The target is a universal stress protein family protein from Rhodococcus. Its binding site is a largely hydrophobic surface where helices meet strands and their neighboring loops. Every gain, loss or tie described here is a computed estimate, as is every structure, and none has been measured.

Target sequence: MTAYSKRRRFHAGRRALEAIHIDGPVCQRPPCCHLVVGVDAHPGIHPALAFAIGFARQLNAELHVVHSIDLADYPIEPDSPRYEHEFAETLESERARTCATLASFGGPWSYELSPEDPVRLLTATANACDAVMIVIGTPRRGITSIIERISGESVLAHLIHHTHRPLLMIPDSAAFPGQPASPPASAP

The starting design, a 68-residue minibinder: SESKEERLDRIFNALKGLIESGEIKDFSKKLLFLVKELKFGGEDNEEDRELAIKFNRKLQAVIEEYQS

The predicted pose of the binder on its target:
Amino acid sequence: MTAYSKRRRFHAGRRALEAIHIDGPVCQRPPCCHLVVGVDAHPGIHPALAFAIGFARQLNAELHVVHSIDLADYPIEPDSPRYEHEFAETLESERARTCATLASFGGPWSYELSPEDPVRLLTATANACDAVMIVIGTPRRGITSIIERISGESVLAHLIHHTHRPLLMIPDSAAFPGQPASPPASAP
Amino acid sequence: SESKEERLDRIFNALKGLIESGEIKDFSKKLLFLVKELKFGGEDNEEDRELAIKFNRKLQAVIEEYQS
């Protein structure tokens, strides 16, 4: 089975940002339902994604992964002569890692990487597939926290009011399937 | 056909199974944020609110049991 990719271009000021949509392998058996998970920039496997994969397996769900690009998550020096190259490489690395993770899911999935507003993107995706639940991570914080704090709380509040669907938040501190340690059920 | 409550029960059982299976090995040491406000069908009505409250109570009880 092969993944299918579609590309769209967005313009953000003087920069063209490419929205990318990838469909996972076609499954012969239809899913029982649909699940949407929102992710952002993350140095490893995003905890919300890891949780959502396990959850989707239990539900026999198709998993729709939505990544809204926020330039604040990529603190690359804008004056760097290599800025555009470094940003593109970082974004491609995150896309490749996410798709590799999804390839291990074993069920049907899609992935959307887009500069579109996260509330609009998550809501539109959930409505299009009639998702049974939206799973998101907690907002990440940078050093300058005032705008990020307001934006983070505002995004969550808007999502709750606009989606009309169950919303589950997974904290960034959660450790899911990517952890190699296998602690015993009880301490010796 | 599956009712709203039957669908939520299936979702709950999937979450419970995931928690109990050990796929979330440090779940008791991590915070999960439950839905603070749950609406169904795009309408704000008492039946959907009661379903959301019931769902959240059941899930929290499982989390607390696994944490203890």
């Amino acid at each position: 089975m092969t993944a299918y990719s579609k590309r769209r271009r967005f313009h953000a000021g003087r920069r063209a940002l490419e929205a990318i949509h990838i469909d996972g392998p076609v499954c012969q058996r239809p899913p029982c339902c649909h699940l949407v998970v929102g992710v952002d920039a993350h140095p490893g496997i995003h905890p919300a994604l890891a949780f959502a994969i396990g959850f989707a397996r239990q539900l026999n769900a198709e998993l729709h992964v939505v990544h809204s690009i926020d330039l604040a998550d990529y603190p690359i020096e804008p004056d760097s002569p290599r800025y555009e190259h470094e940003f593109a490489e970082t974004l491609e690395s995150e896309r490749a890692r996410t798709c590799a993770t999804l390839a291990s899911f074993g069920g049907p999935w899609s992935y959307e990487l887009s500069p579109e507003d996260p509330v609009r993107l998550l809501t539109a995706t959930a409505n299009a597939c009639d998702a049974v639940m939206i799973v998101i991570g907690t907002p990440r914080r940078g050093i300058t926290s005032i705008i990020e704090r307001i934006s983070g709380e505002s995004v969550l509040a808007h999502l709750i009011h606009h989606t009309h669907r169950p919303l589950l938040m997974i904290p960034d501190s959660a450790a899911f399937p990517g952890q190699p340690a296998s602690p015993p059920a009880s301490a010796p | 056909s599956e009712s709203k409550e039957e669908r939520l029960d299936r979702i709950f059982n999937a979450l419970k199974g995931l928690i109990e299976s050990g796929e979330i090995k440090d779940f008791s040491k991590k915070l999960l944020f439950l839905v603070k406000e749950l609406k169904f069908g795009g309408e704000d009505n008492e039946e959907d609110r009661e379903l959301a409250i019931k769902f959240n109570r059941k899930l929290q009880a499982v989390i607390e049991e696994y944490q203890s």

At the outset, I11, A14, L15 and L18 on the binder's first helix gather around target F55. Further along, binder L31, V35, L38 and F40 lie against the target between P166 and P171. Each variant is made from the incumbent, the best design so far, and compared with it.

## L31R/L32M

Is L31R/L32M good or bad news for binding? Neither: predicted binding is about the same, and the starting design stays.

On the binder's strand, L31 rests against target P171, which arginine only grazes. Binder L32 brushes target M169 and I170, while methionine finds no lasting partner. The binder shifts, and these contacts appear to matter little here.

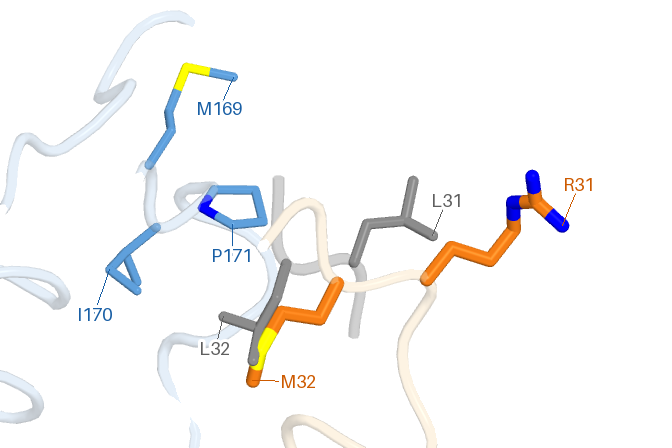
L31R/L32M near target M169, I170 and P171, with old side chains in gray, new ones in orange and target residues in blue. Each close-up shows one of several predicted models, with close polar atoms joined by dashes; the text goes by what most predictions agree on, which may be fewer bonds.

## K30Y

What does K30Y mean for predicted binding? Improvement, and this variant becomes the incumbent.

The binder's loop lysine hydrogen-bonds to the backbone of target S173. Tyrosine instead settles against target F51, I170, A174 and F176, a nonpolar cluster that plausibly suits an aromatic ring better than a charged chain. As the binder repositions, its R10 also gains a hydrogen bond to the backbone of target C32.

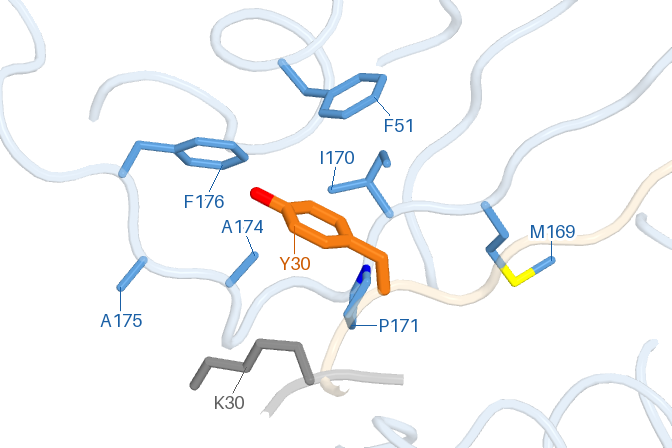
K30Y beside target F51, I170, A174 and F176.

## E23L

How would binding shift if the binder took on E23L? It would likely weaken, so E23 stays.

This loop position is peripheral: glutamate skims target R57, and leucine skims target P177. The cost seems to arise elsewhere, as the binder moves, its Y30 leaves target F51 and I170, and its R10 loses the hydrogen bond.

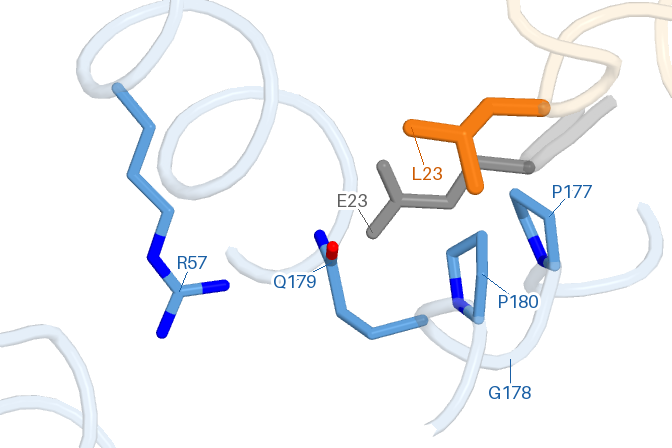
E23L with target R57 and P177.

## G17P/F33D/L34F

What kind of news is G17P/F33D/L34F? Bad news: predicted binding falls steeply, and the incumbent holds.

Proline, like the glycine before it, hardly reaches target Q58. The new F34 gains contact with target M133, P166 and L167, but binder A14 slips off Q58. Binder F33 lightly touches target L156, L167 and L168, whereas aspartate holds on to nothing. A charge facing those leucines could be costly, though three simultaneous substitutions leave the cause open.

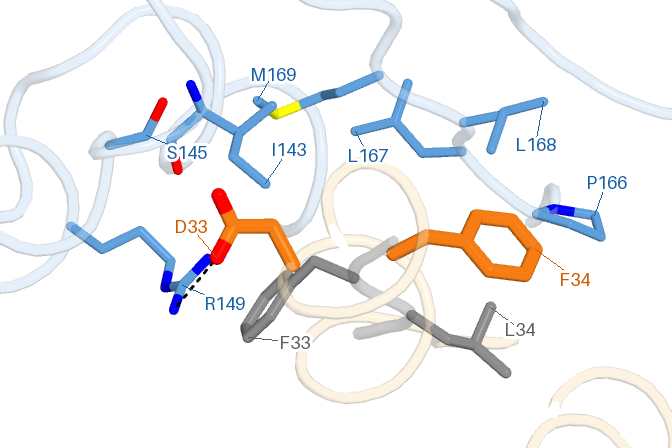
F33D and L34F, from this variant, near target P166, L167 and L168.

## R10W

Which word sums up R10W? Decline, and a large one in predicted binding, so the variant is dropped.

On the first helix, binder R10 lies against target C33 and L59 and hydrogen-bonds to the C32 backbone. With tryptophan, the binder has no reliable placement on the target. A bulky, rigid ring may not fit where a slender, flexible arginine does.

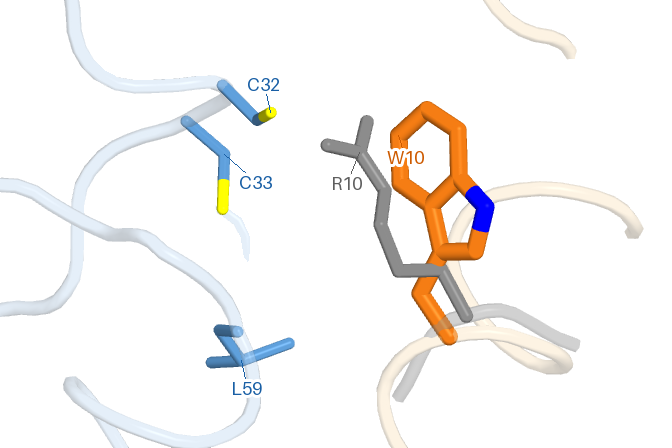
R10W with target C32, C33 and L59.

## R7N/R10Y/I11W

What would R7N/R10Y/I11W do to binding? It would probably weaken it sharply, leaving the incumbent in place.

Binder R7 forms a salt bridge with target D130, R10 reaches C32, and I11 nestles against V132 and M133. Asparagine removes a charge, and two large rings may crowd this end of the helix. No dependable complex emerges, so the blame cannot be divided.

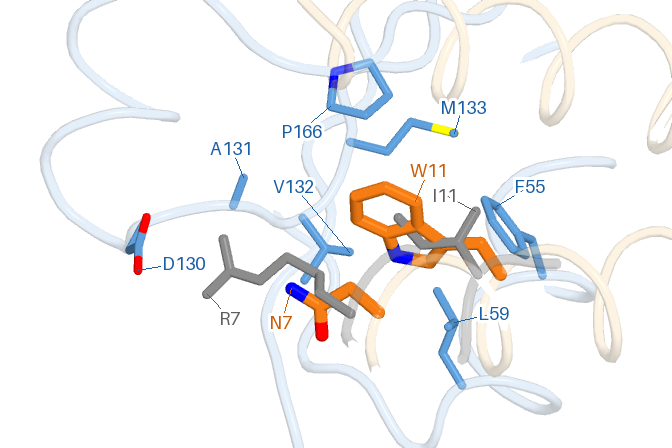
R7N and I11W, from this variant, near target D130, V132 and M133.

## Y30R

Does Y30R bring good news or bad? Bad: binding is predicted to suffer, and the tyrosine stays.

Arginine keeps none of the ring's contacts with target F51, I170, A174 and F176. The binder shifts and loses its R10 hydrogen bond too. Both lysine and arginine now trail tyrosine, suggesting that this patch prefers a nonpolar surface to a positive charge.

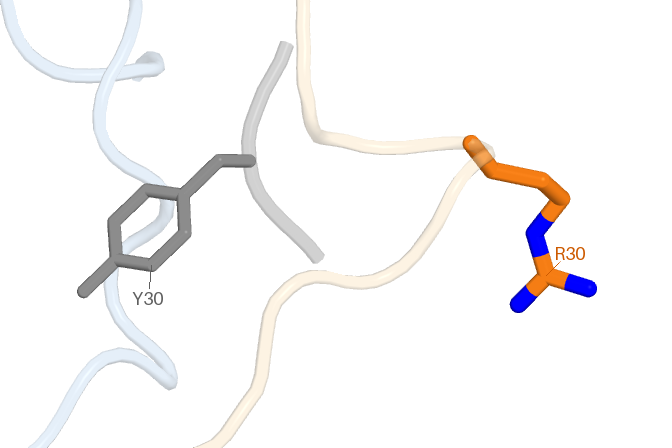
Y30R, with no target residue near enough to be drawn.

## R7K/Y30A/V35I

What is the verdict on R7K/Y30A/V35I? Decline. Predicted binding is far weaker, and the variant is set aside.

Its position on the target is too uncertain to read contacts from. Lysine keeps the charge that pairs with target D130, and isoleucine only slightly enlarges a valine touching target I160. Removing the Y30 ring is the most drastic change and a reasonable suspect, but it is not tested alone.

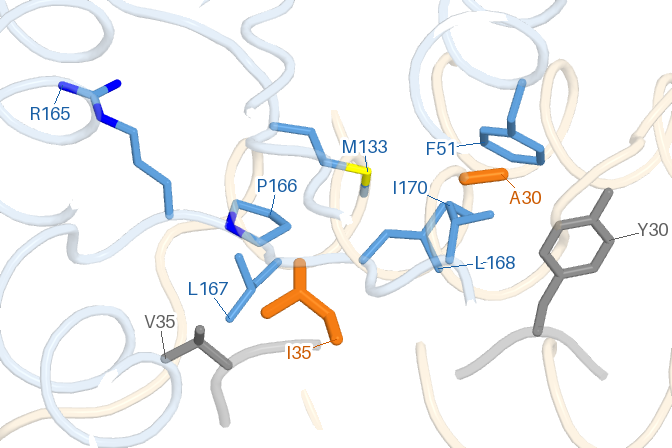
Y30A and V35I, from this variant, with target F51, P166, L168 and I170.

## F33Y/L34A/V35A

Where would F33Y/L34A/V35A take binding? Probably down, so the incumbent remains.

Binder Y33 meets target I160 and makes a backbone hydrogen bond with L167. A34 only brushes target P166, and A35 trades I160 for H164 and R165. Meanwhile, binder L15 leaves target F51 and R10 loses its hydrogen bond. Those losses, or the smaller loop side chains, may outweigh the strand's gains.

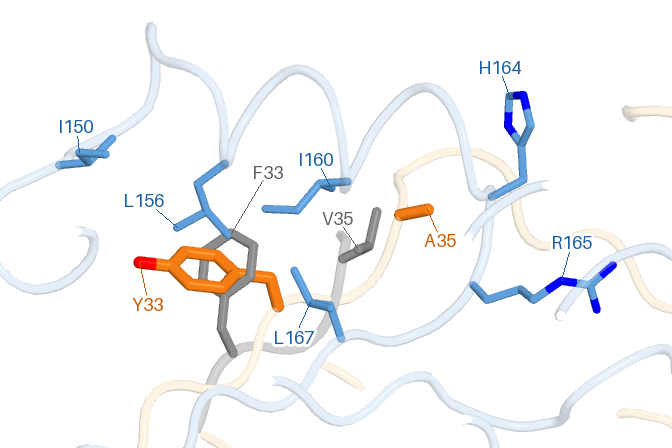
F33Y and V35A, from this variant, near target I160, H164, R165 and L167.

## R10E/E23D/F33Q

Is the news on R10E/E23D/F33Q good or bad? Very bad for predicted binding, and nothing is kept.

No trustworthy arrangement of the two proteins is found. Glutamate reverses the charge that meets the target's C32 backbone, aspartate shortens a peripheral side chain, and glutamine puts a polar group near target L156 and L167. The first and last look the likeliest culprits.

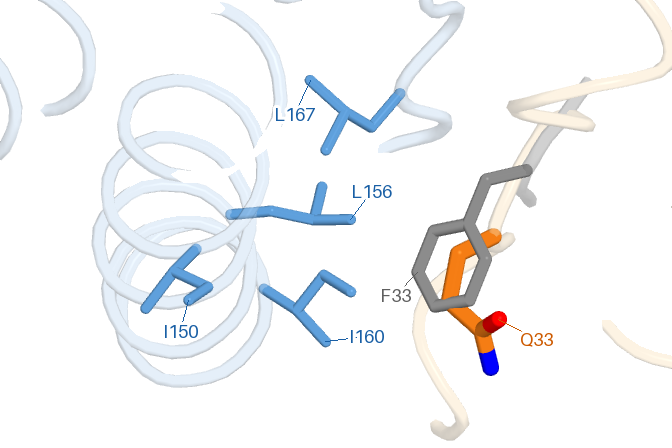
F33Q, from this variant, with target I150, L156, I160 and L167.

## E23V/Y30I/K39Y

What verdict describes E23V/Y30I/K39Y? Decline, according to the prediction, so the incumbent stands.

Binder V23 picks up target P180. I30 retains target F51 and I170 and adds L168, but gives up A174 and F176. Y39 loses the lysine's contact with target H164, and the R10 hydrogen bond disappears. Isoleucine may be an incomplete stand-in for the ring, though its effect is mixed with the others.

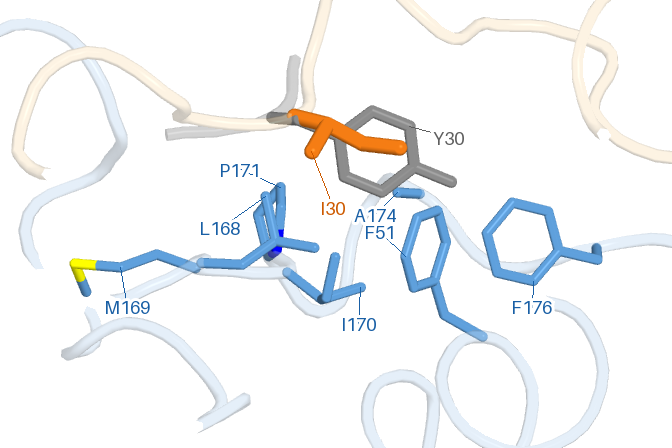
Y30I, from this variant, among target F51, L168, I170 and F176.

## A14P

How would binding respond to A14P? It would likely weaken greatly, and the alanine stays.

Binder A14 sits mid-helix, tucked against target F55, Q58 and L59. With proline, no convincing bound structure appears. Proline cannot donate a backbone hydrogen bond and may distort the helix just where it fits most closely.

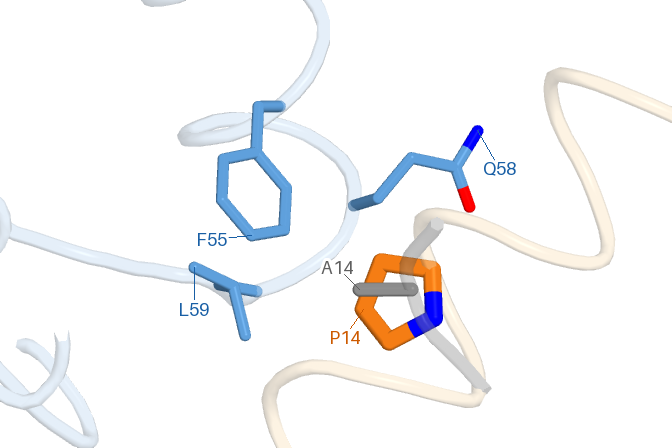
A14P facing target F55, Q58 and L59.

## L18N/F27Q/L32I

Is L18N/F27Q/L32I welcome or unwelcome news? Unwelcome: predicted binding drops, and the variant is discarded.

Binder N18 keeps the leucine's contacts with target F51, G54 and F55 and hydrogen-bonds to the F51 backbone, but loses Q58. Q27 reaches target A174 and F176, and I32 pairs its backbone with M169. However, binder Y30 comes off F51 and I170, and R10 loses its bond. The new hydrogen bonds apparently fail to make up for this.

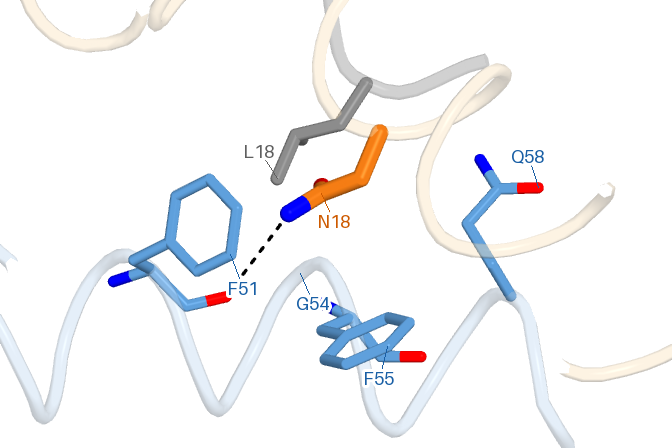
L18N, from this variant, with target F51, G54, F55 and Q58.

## L34F/E65K

How does L34F/E65K fare? Improvement. Predicted binding rises, and both substitutions join the incumbent.

Binder L34 only grazes target L167, whereas phenylalanine rests on P166, and aromatic rings often pair well with proline. Position 65, on the second helix, has no stable target contact either way. F34 is the more visible explanation, though a contribution from the charge reversal cannot be excluded. The binder shifts and loses its R10 hydrogen bond, so that bond appears dispensable.

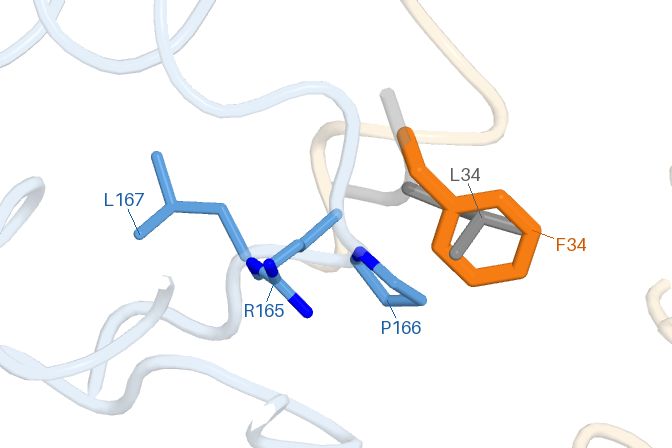
L34F, from this variant, beside target R165, P166 and L167.

## R7K/G17P/L18M

What would happen to binding with R7K/G17P/L18M? It would probably strengthen, and all three are carried forward.

Binder K7 preserves the salt bridge with target D130 and the contact with V132, and still sits near the like-charged R165. P17 now presses against target Q58, while M18 keeps F51, F55 and Q58 but leaves G54. Binder R10 and K29 gain contacts with target C32 and P171, respectively. No single substitution can claim the credit.

G17P and L34F have now each appeared in an improved design, which points to F33D, or the combination, as the trouble in their earlier variant.

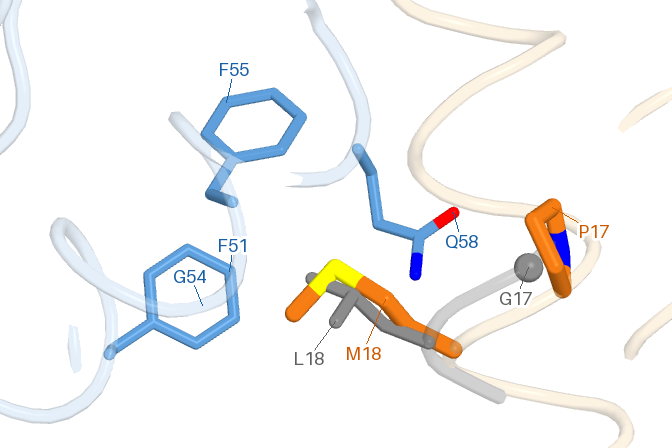
G17P and L18M, from this variant, against target F51, F55 and Q58.

## What the target wants

The best design carries R7K/G17P/L18M/K30Y/L34F/E65K. It is predicted to bind far better than the start, with a confidently modelled interface.

Final sequence: SESKEEKLDRIFNALKPMIESGEIKDFSKYLLFFVKELKFGGEDNEEDRELAIKFNRKLQAVIEKYQS

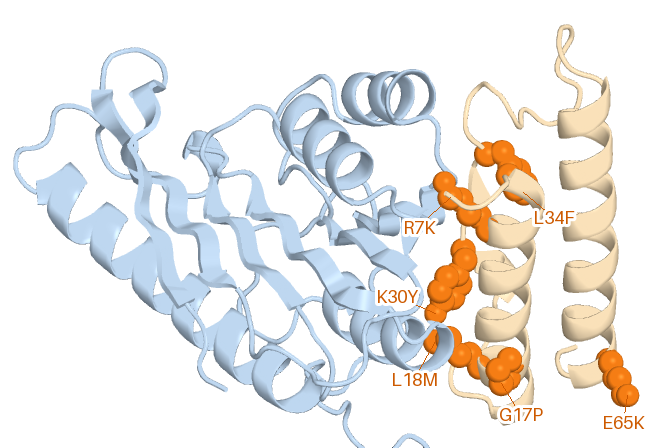
The final complex, with the target in pale blue, the binder in pale orange and side chains that differ from the start as orange spheres.

On the binder's first helix, the predictions favor a positive charge at 7 for target D130, arginine at 10 beside C32 and C33, and nonpolar residues at 11, 14, 15 and 18 across V132, M133, F55 and F51. Position 14 does well with a small alanine, while 17 can accommodate proline against target Q58.

In the binder's loop and strand, they favor tyrosine at 30 against target F51 and I170, the one gain traced to a single substitution. Binder L31 and F33 pair their backbones with target M169 and L167. The F33 ring covers target L156 and I160, and F34 rests on P166.

The predictions argue against proline at binder position 14, tryptophan at 10, a positive charge at 30 and leucine at 23. Less certainly, since they come only in combinations, they also disfavor aspartate or glutamine at 33 and a bulky ring at 11.